# Designing a Two-Helix Binder Against a CheW-Like Domain

The target is a CheW-like domain-containing protein from Dehalococcoidia.

Target sequence: MEKEKIIADTPVKVCGMTLIPIVQVNIHCFSKKKMISSFGSKKPLFVVVVQESGIRAFDMDGEHVEVEELMDKVPGLREMV

Starting binder sequence: PDEALPAAARGLSEAEIARIRKRLSPILVRLFENSEYFANESEREREEILRRIEKLIDQIIDLILEEAQ

Predicted structure:
Amino acid sequence: MEKEKIIADTPVKVCGMTLIPIVQVNIHCFSKKKMISSFGSKKPLFVVVVQESGIRAFDMDGEHVEVEELMDKVPGLREMV
Amino acid sequence: PDEALPAAARGLSEAEIARIRKRLSPILVRLFENSEYFANESEREREEILRRIEKLIDQIIDLILEEAQ
């Protein structure tokens, strides 16, 4: 079983701003003869930068991303900013 | 204080920029260290990830410089 989920990771305060990593979490669960095994991975997709003057977002290639689209897709992000 | 960035003169000195980069680098590296990007990656893919980290740091620094203006 594979489960994919996009979430806001723990915010980090640095240099007068707040960085919120947006990550895709993949959890693979399988069972085999009396055992259940799982492993998870985290893939960074975006970084949201919150400053007093505004909120900006970048993808992992450094291109600008619309913050409102991320707020609609990522649970809890709007409440974080 | 070393953790606070002065906004004097509508800009940041090169030393202040270096301090910001020093603070940002481990934060961004940690994002990739706990991801599948570092697990089982070829040398070429790892180099690409490091390049992306450097580009993100540059973009964040550009935001800080824009706010200082």

Every structure, contact and binding outcome described here is computed, and none has been tested in the laboratory.

## Helix 1 beside Lys42 and Pro44

The first candidate carries a single change in the binder's helix 1, Ser35 to Met. In the starting design, which serves as the running best, Ser35 makes only slight contact with the target's Lys42 and Pro44. Predicted binding is weaker with methionine, so the starting design stays in place. The model finds no clear placement for Met35, perhaps because the bulkier side chain does not fit well where the small serine sits.

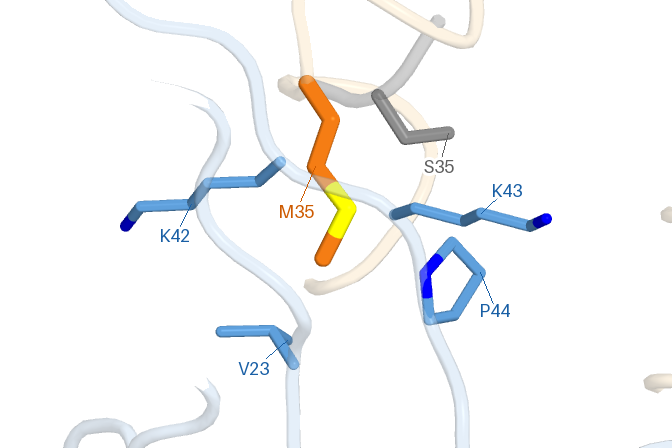
Ser35 to Met in the binder, with the old side chain in gray, the new one in orange and the target's Val23, Lys42, Lys43 and Pro44 in blue. Dashes in these pictures mark polar contacts in a single prediction; the description keeps to bonds found in a majority of the models.

## Helix 2 over Met17 and Leu19

The next candidate combines Tyr37 to Ala in helix 1 with Arg52 to Lys and Ile60 to Leu in helix 2. In the running best, Tyr37 packs against the target's Lys43 and Pro44, Arg52 forms a salt bridge with Asp61, and Ile60 rests on Met17 and Leu19. The trio is computed to be favorable, and all three changes are carried forward. Ala37 has no steady target contact, while Lys52 keeps the salt bridge and also packs on Met60. Leu60 keeps both of its partners and adds Val49. That extra nonpolar contact may help, though the three changes are not separated.

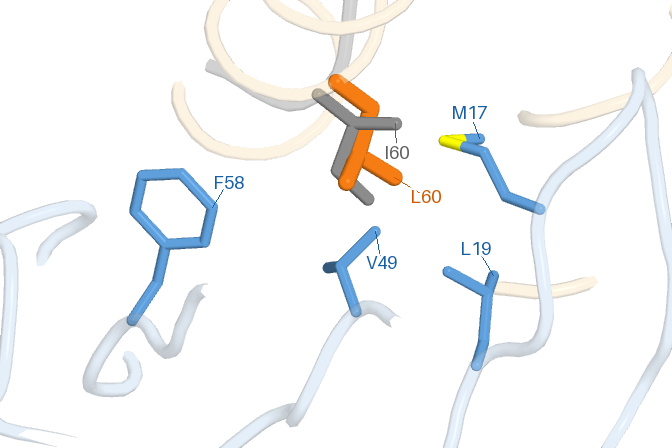
Ile60 to Leu in the binder, near the target's Met17, Leu19, Val49 and Phe58.

Against this new running best, a candidate brings Phe32 to Arg, Ile61 to Val and Ile64 to Val. Phe32 packs on the target's Pro44 and Met60, Ile64 packs on Met17, and Ile61 has no steady target contact. Predicted affinity is essentially unchanged, and the running best stays. Arg32 loses its steady contacts, whereas Val64 keeps Met17 and gains Cys15. Nearby, the binder's Leu24 and Ile27 trade some partners for others. The gains and losses may simply offset each other.

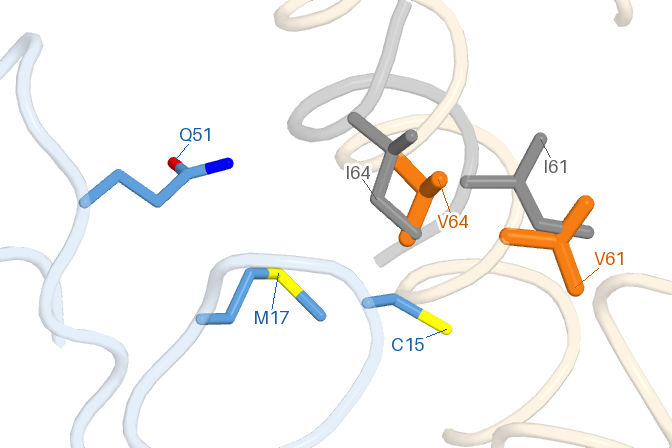
Ile64 to Val and Ile61 to Val in the binder, near the target's Cys15, Met17 and Gln51.

## The polar contact at Ser41

Another candidate joins Ile20 to Val, Glu36 to Asp and Lys55 to Asp. Ile20 packs on the target's Cys15, and Glu36 hydrogen-bonds to Ser41 and packs against it. Lys55 packs on Gly62 and pairs its charge with Glu63. Together the changes are predicted to destabilize the complex strongly, and none is kept. No clear placement emerges for the new side chains. One likely contributor is Asp55, which would set a negative charge near the target's negative Glu63, but the drop cannot be assigned to it alone.

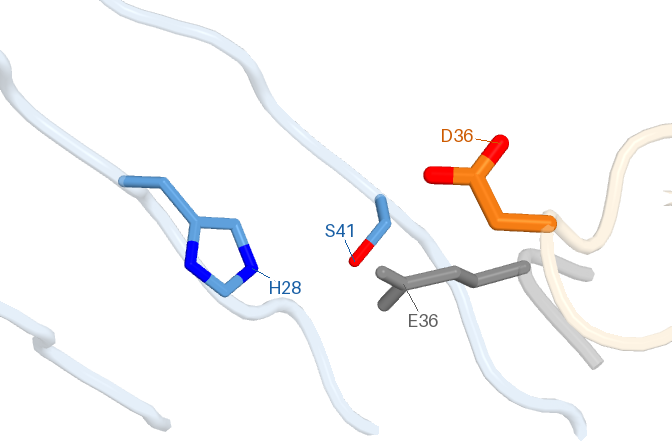
Glu36 to Asp, laid onto the earlier design's pose, near the target's His28 and Ser41.

The following candidate pairs two neighbors in helix 1, Ser35 to Glu and Glu36 to Tyr, with Leu63 to His in helix 2. Ser35 and Glu36 have the contacts already described. Leu63 packs on the target's Val49, Arg56 and Phe58, and its backbone hydrogen-bonds to Gln51. The modelled interaction gets much weaker, so the running best is unchanged. None of the three new residues settles into a clear position. A polar histidine probably suits the nonpolar surface of Val49 and Phe58 less well than leucine, though the other changes may share the cost.

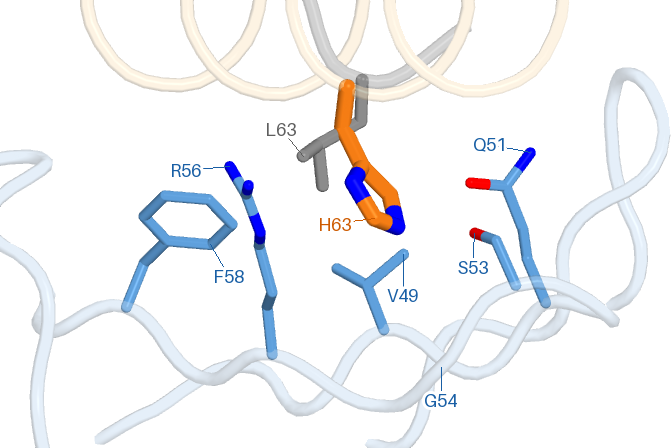
Leu63 to His in the binder, near the target's Val49, Gln51, Ser53, Gly54, Arg56 and Phe58.

## The nonpolar surface under both helices

A further candidate has Arg23 to Trp and Leu31 to Met in helix 1, and Leu56 to Ile in helix 2. In the running best, Arg23 packs on the target's Val14 and Cys15, Leu31 on Pro21, and Leu56 on Met60. Predicted binding is about as strong as before, and nothing is carried forward. Trp23 keeps only Cys15, Met31 adds Val12 and Leu19, and Ile56 adds Val47. Elsewhere, the binder's Lys52 loses its salt bridge with the target's Asp61. That lost charge pairing may cancel the added nonpolar contact.

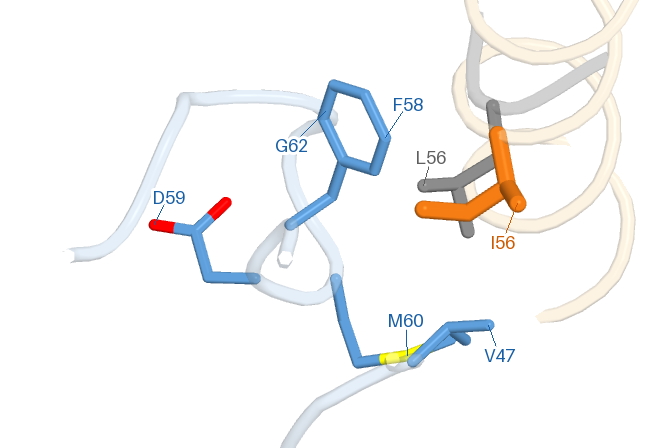
Leu56 to Ile in the binder, near the target's Val47, Phe58, Asp59, Met60 and Gly62.

All three changes in the next candidate lie in helix 2: Lys55 to Arg, Leu60 to Ile and Leu63 to Phe. Lys55 touches the target's Gly62 and Glu63, Leu60 spans Met17, Leu19 and Val49, and Leu63 covers Val49, Arg56 and Phe58. The candidate is computed to be neither favorable nor unfavorable overall, and the running best remains. Arg55 gives up its salt bridge but hydrogen-bonds to the backbone of Asp61, and Ile60 loses Leu19. Phe63 reaches Gln51, Gly54 and Ile55 while losing Phe58 and the backbone hydrogen bond to Gln51. The larger ring may thus exchange contacts rather than add to them.

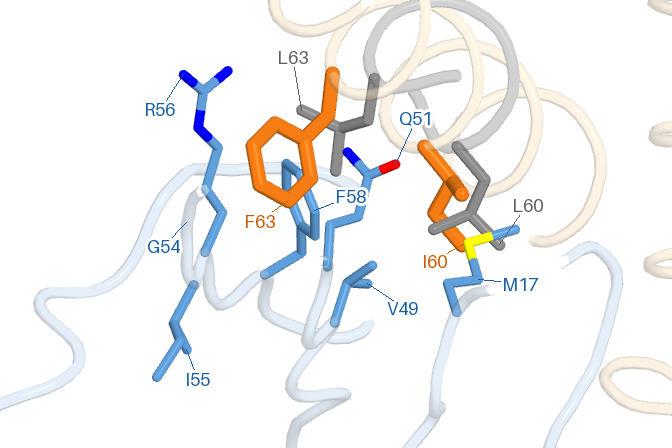
Leu63 to Phe and Leu60 to Ile in the binder, near the target's Met17, Val49, Gln51, Gly54, Ile55, Arg56 and Phe58.

## The acidic loop at Asp61 and Glu63

Lys55 to Arg returns in a candidate that also has Asn34 to Met and Ile57 to Lys. Asn34 only grazes the target's Lys42, Lys55 packs on Gly62 and pairs with Glu63, and Ile57 has no steady target contact. Predicted affinity increases, and all three changes join the running best. Met34 now packs on Lys42, while Lys57 still makes no steady contact. Arg55 keeps both earlier contacts and adds a hydrogen bond to the backbone of Asp61. This added polar contact, with the charge preserved, is a plausible source of the gain, but no variant isolates it.

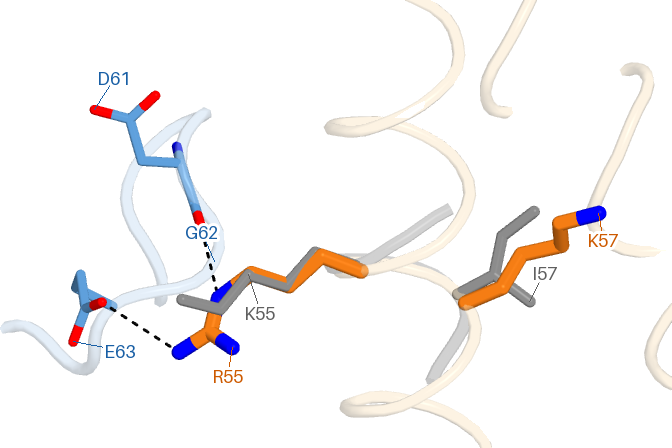
Lys55 to Arg and Ile57 to Lys in the binder, near the target's Asp61, Gly62 and Glu63.

Next come Ile20 to Leu, Ile27 to Ser and Lys52 to Gln. Ile20 packs on the target's Cys15, Ile27 on Val12 and Val14, and Lys52 holds its salt bridge with Asp61. The set is computed to be highly unfavorable, and it is dropped. The model gives no clear position for any of the new side chains. The likely cause is lost nonpolar packing at Ser27, lost charge pairing at Gln52, or both, which this candidate cannot tell apart.

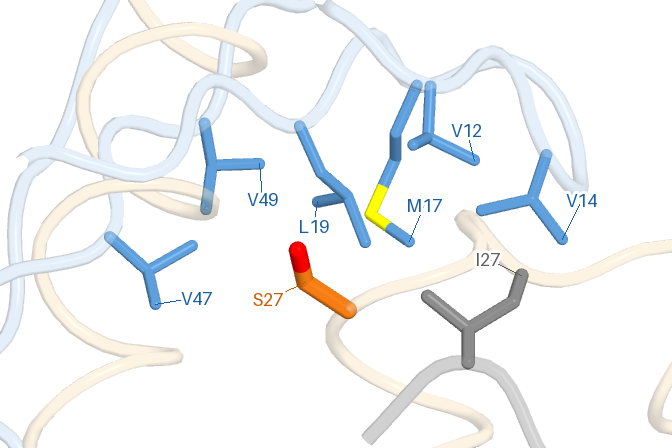
Ile27 to Ser, laid onto the earlier design's pose, near the target's Val12, Val14, Met17, Leu19, Val47 and Val49.

Position 52 is then tested by itself, with Lys52 to Arg as the only change. Lys52 contributes the salt bridge to the target's Asp61. The strength of the modelled interaction hardly moves, so lysine stays. Arg52 keeps the salt bridge and packs on Met60 and Asp61, while contacts elsewhere shift in both directions. Both side chains are positively charged, which probably explains why they are interchangeable here.

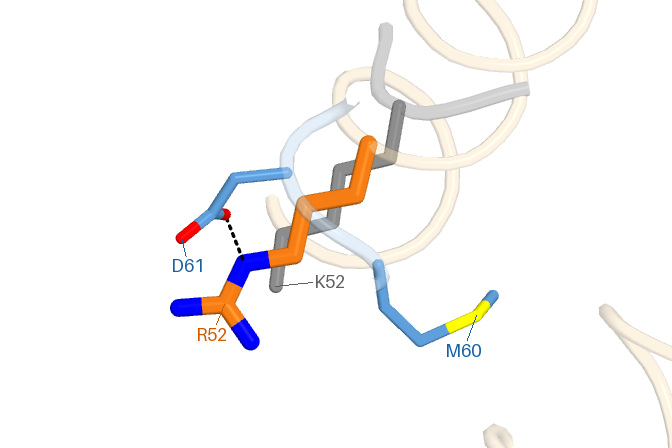
Lys52 to Arg in the binder, near the target's Met60 and Asp61.

## The leucine positions of both helices

Leu31 to Ser is the sole change in the next candidate. In the running best, Leu31 packs on the target's Pro21, Pro44 and Met60. Predicted binding is far weaker, and the leucine is retained. Ser31 keeps only Pro21. The binder's Phe32 picks up Pro21, Val23 and Pro44, but Lys52 loses its salt bridge and Arg55 its hydrogen bond, both with Asp61. Serine is probably too small and polar to replace leucine on this nonpolar patch.

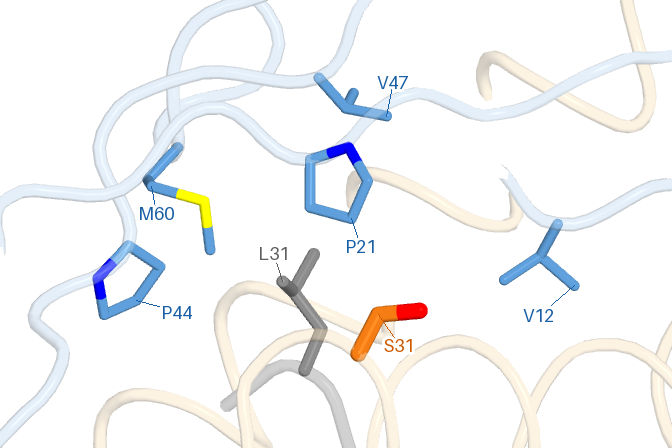
Leu31 to Ser in the binder, near the target's Val12, Pro21, Pro44, Val47 and Met60.

A candidate with three adjustments in helix 2 follows: Arg55 to Leu, Leu63 to Phe and Ile64 to Leu. Arg55 binds the Asp61, Gly62 and Glu63 stretch of the target, Leu63 covers Val49, Arg56 and Phe58, and Ile64 packs on Met17. The combination is predicted to destabilize the complex severely, and the running best holds. No clear placement is found for the new residues. Uncharged Leu55 cannot form a salt bridge with Glu63, which may account for part of the loss.

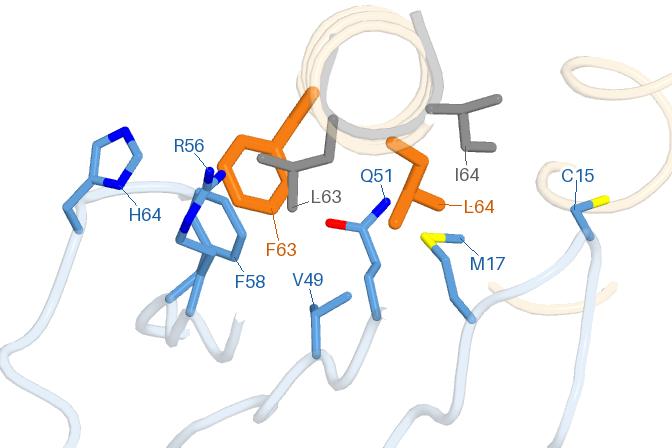
Leu63 to Phe and Ile64 to Leu, laid onto the earlier design's pose, near the target's Cys15, Met17, Val49, Gln51, Arg56, Phe58 and His64.

Ser35 to Gly, Leu60 to Val and Glu67 to Ile make up another candidate. Ser35 still has only slight contacts, and Leu60 packs on the target's Met17, Leu19 and Val49. Glu67 packs on and hydrogen-bonds to Ser53, although it also lies near the like-charged Glu52. Predicted affinity decreases sharply, and no change is adopted. The new side chains have no clear modelled position. Valine is smaller than leucine and may fill the space at position 60 less completely, but its share is unknown.

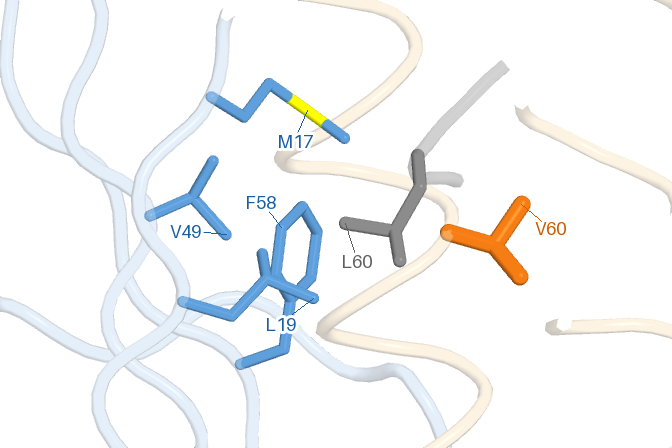
Leu60 to Val, laid onto the earlier design's pose, near the target's Met17, Leu19, Val49 and Phe58.

Arg23 to Ile, Leu31 to Tyr and Leu63 to Phe come together next. Arg23 packs on the target's Val14 and Cys15, and the two leucines hold the contacts already given for the running best. The modelled interaction becomes much weaker, so all three are set aside. Yet Ile23 keeps both partners, and Phe63 retains Val49, Arg56 and the backbone hydrogen bond to Gln51 while losing Phe58. Tyr31 swaps Pro44 and Met60 for Val47. These contacts do not explain so large a drop.

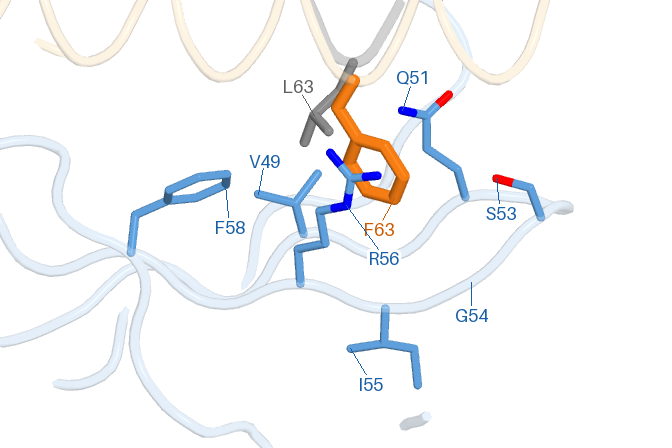
Leu63 to Phe in the binder, near the target's Val49, Gln51, Ser53, Gly54, Ile55, Arg56 and Phe58.

Leu63 to Phe appears again, now with Arg55 to His and Glu67 to Leu. The three original residues contact, in turn, the target's Val49 to Phe58 surface, its acidic loop, and Ser53. The complex is computed to be far less favorable, and the running best does not change. Once more the new side chains lack a clear placement. Leu67 cannot hydrogen-bond to Ser53 through its side chain, one possible loss among three changes.

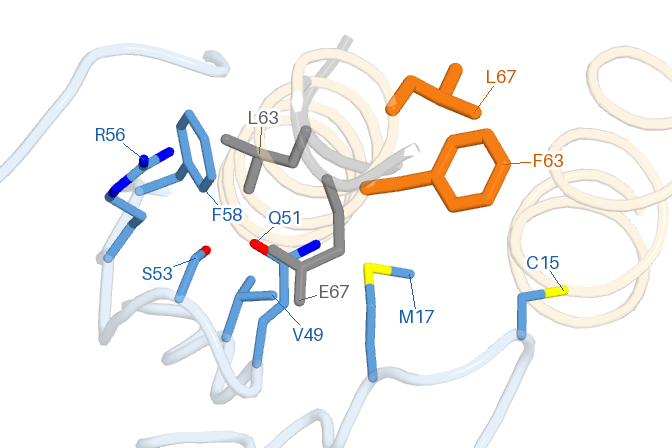
Leu63 to Phe and Glu67 to Leu, laid onto the earlier design's pose, near the target's Cys15, Met17, Val49, Gln51, Ser53, Arg56 and Phe58.

## Contacts at Met60 and Arg56

This candidate contains Phe32 to Trp, Ser35 to Gln and Glu66 to Asp. Phe32 packs on the target's Met60, Ser35 lightly touches Lys42 and Pro44, and Glu66 forms a salt bridge with Arg56. Predicted binding falls steeply, and the original residues stay. None of the replacements takes a clear position. Aspartate keeps the negative charge but is shorter than glutamate, so it may reach Arg56 less well; the effect of each change remains unresolved.

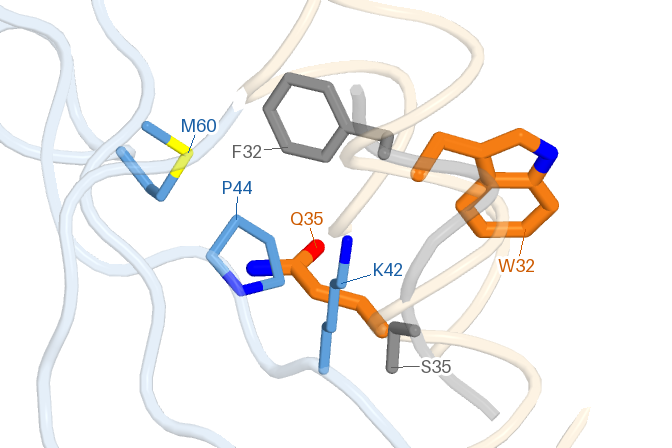
Ser35 to Gln and Phe32 to Trp in the binder, near the target's Lys42, Pro44 and Met60.

## From Phe58 and Gly62 to the lysine pair

Gln59 to Ile is tried alone. Gln59 packs on the target's Phe58, and its side chain hydrogen-bonds to the backbone of Gly62. The change is predicted to stabilize the complex by a large margin, and Ile59 enters the running best. It packs on both Phe58 and Gly62 without that hydrogen bond. The binder's Phe38 also gains packing on Lys42 and Lys43, while a few helix 1 contacts are lost. A nonpolar side chain probably suits the aromatic Phe58 better than a polar one.

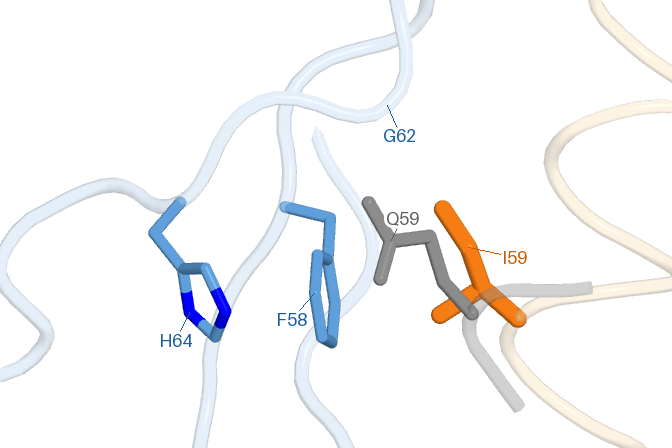
Gln59 to Ile in the binder, near the target's Phe58, Gly62 and His64.

With isoleucine in place, a candidate introduces Lys22 to Arg, Leu31 to Ile and Phe38 to Gln, all in helix 1. Lys22 has no steady target contact, Leu31 packs on the target's Pro44, and Phe38 lies against Lys42 and Lys43. The result is a much weaker predicted interaction, and the running best is kept. Arg22 still touches nothing steadily, Ile31 moves from Pro44 to Pro21, and Gln38 has no steady contact. Losing the large aromatic surface of Phe38 may matter, but the changes are not separated.

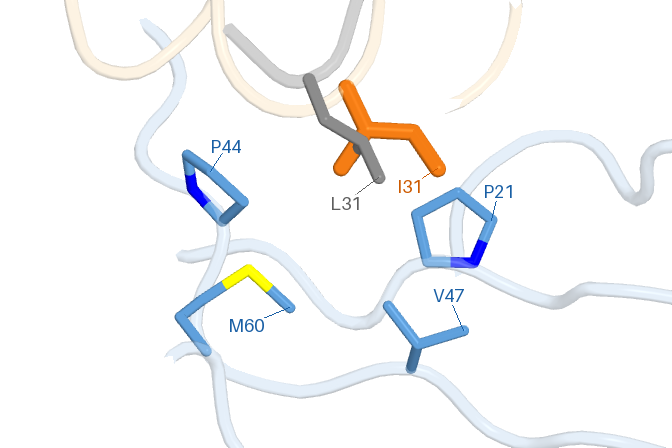
Leu31 to Ile in the binder, near the target's Pro21, Pro44, Val47 and Met60.

## The complete interface

The overall best is the candidate that adds Ile59. It differs from the starting design by Met34, Ala37, Lys52, Arg55, Lys57, Ile59 and Leu60, and its predicted binding is far stronger.

Final binder sequence: PDEALPAAARGLSEAEIARIRKRLSPILVRLFEMSEAFANESEREREEILRKIERLKDILIDLILEEAQ

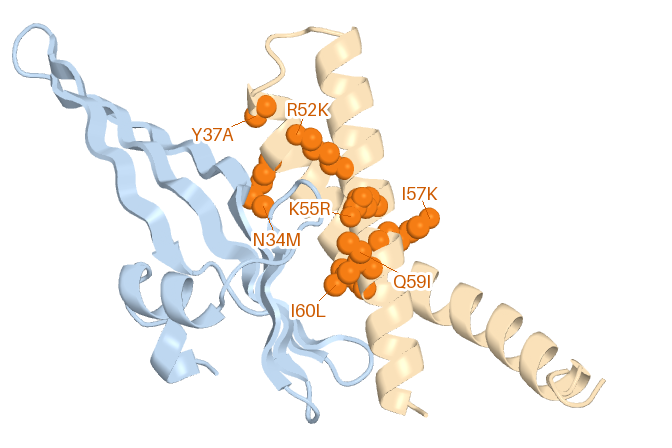
The whole final complex, with the target in pale blue, the binder in pale orange and the side chains that differ from the start as orange spheres.

## What this target wants from a binder

The predictions favor two helices that lay nonpolar side chains over the target's strands and place positive charge at its acidic loop. In helix 1, Ile20, Leu24, Ile27 and Leu31 cover the nonpolar surface from Val12 to Leu19 and Pro44. Leu31 has the clearest support, since serine there is costly by itself. Met34 and Phe38 pack along Lys42, and position 35 seems best left as serine.

In helix 2, Ile59 on Phe58 and Gly62 is the best-supported improvement, because it was tested alone. Leu60, Leu63 and Ile64 continue the nonpolar surface. Phenylalanine at 63 is neutral in one combination and accompanies large losses in others, so leucine is the safer choice.

Position 52 calls for a positive charge facing Asp61, and lysine and arginine serve about equally. Arg55 appears to suit Gly62 and Glu63, while every uncharged or negative replacement there comes with a large predicted loss, always alongside other changes. Glu67, which hydrogen-bonds at Ser53, is also best kept, with the same caution.

The predictions therefore advise against small polar residues on the nonpolar surface, loss of positive charge near Asp61 and Glu63, and added bulk at position 35.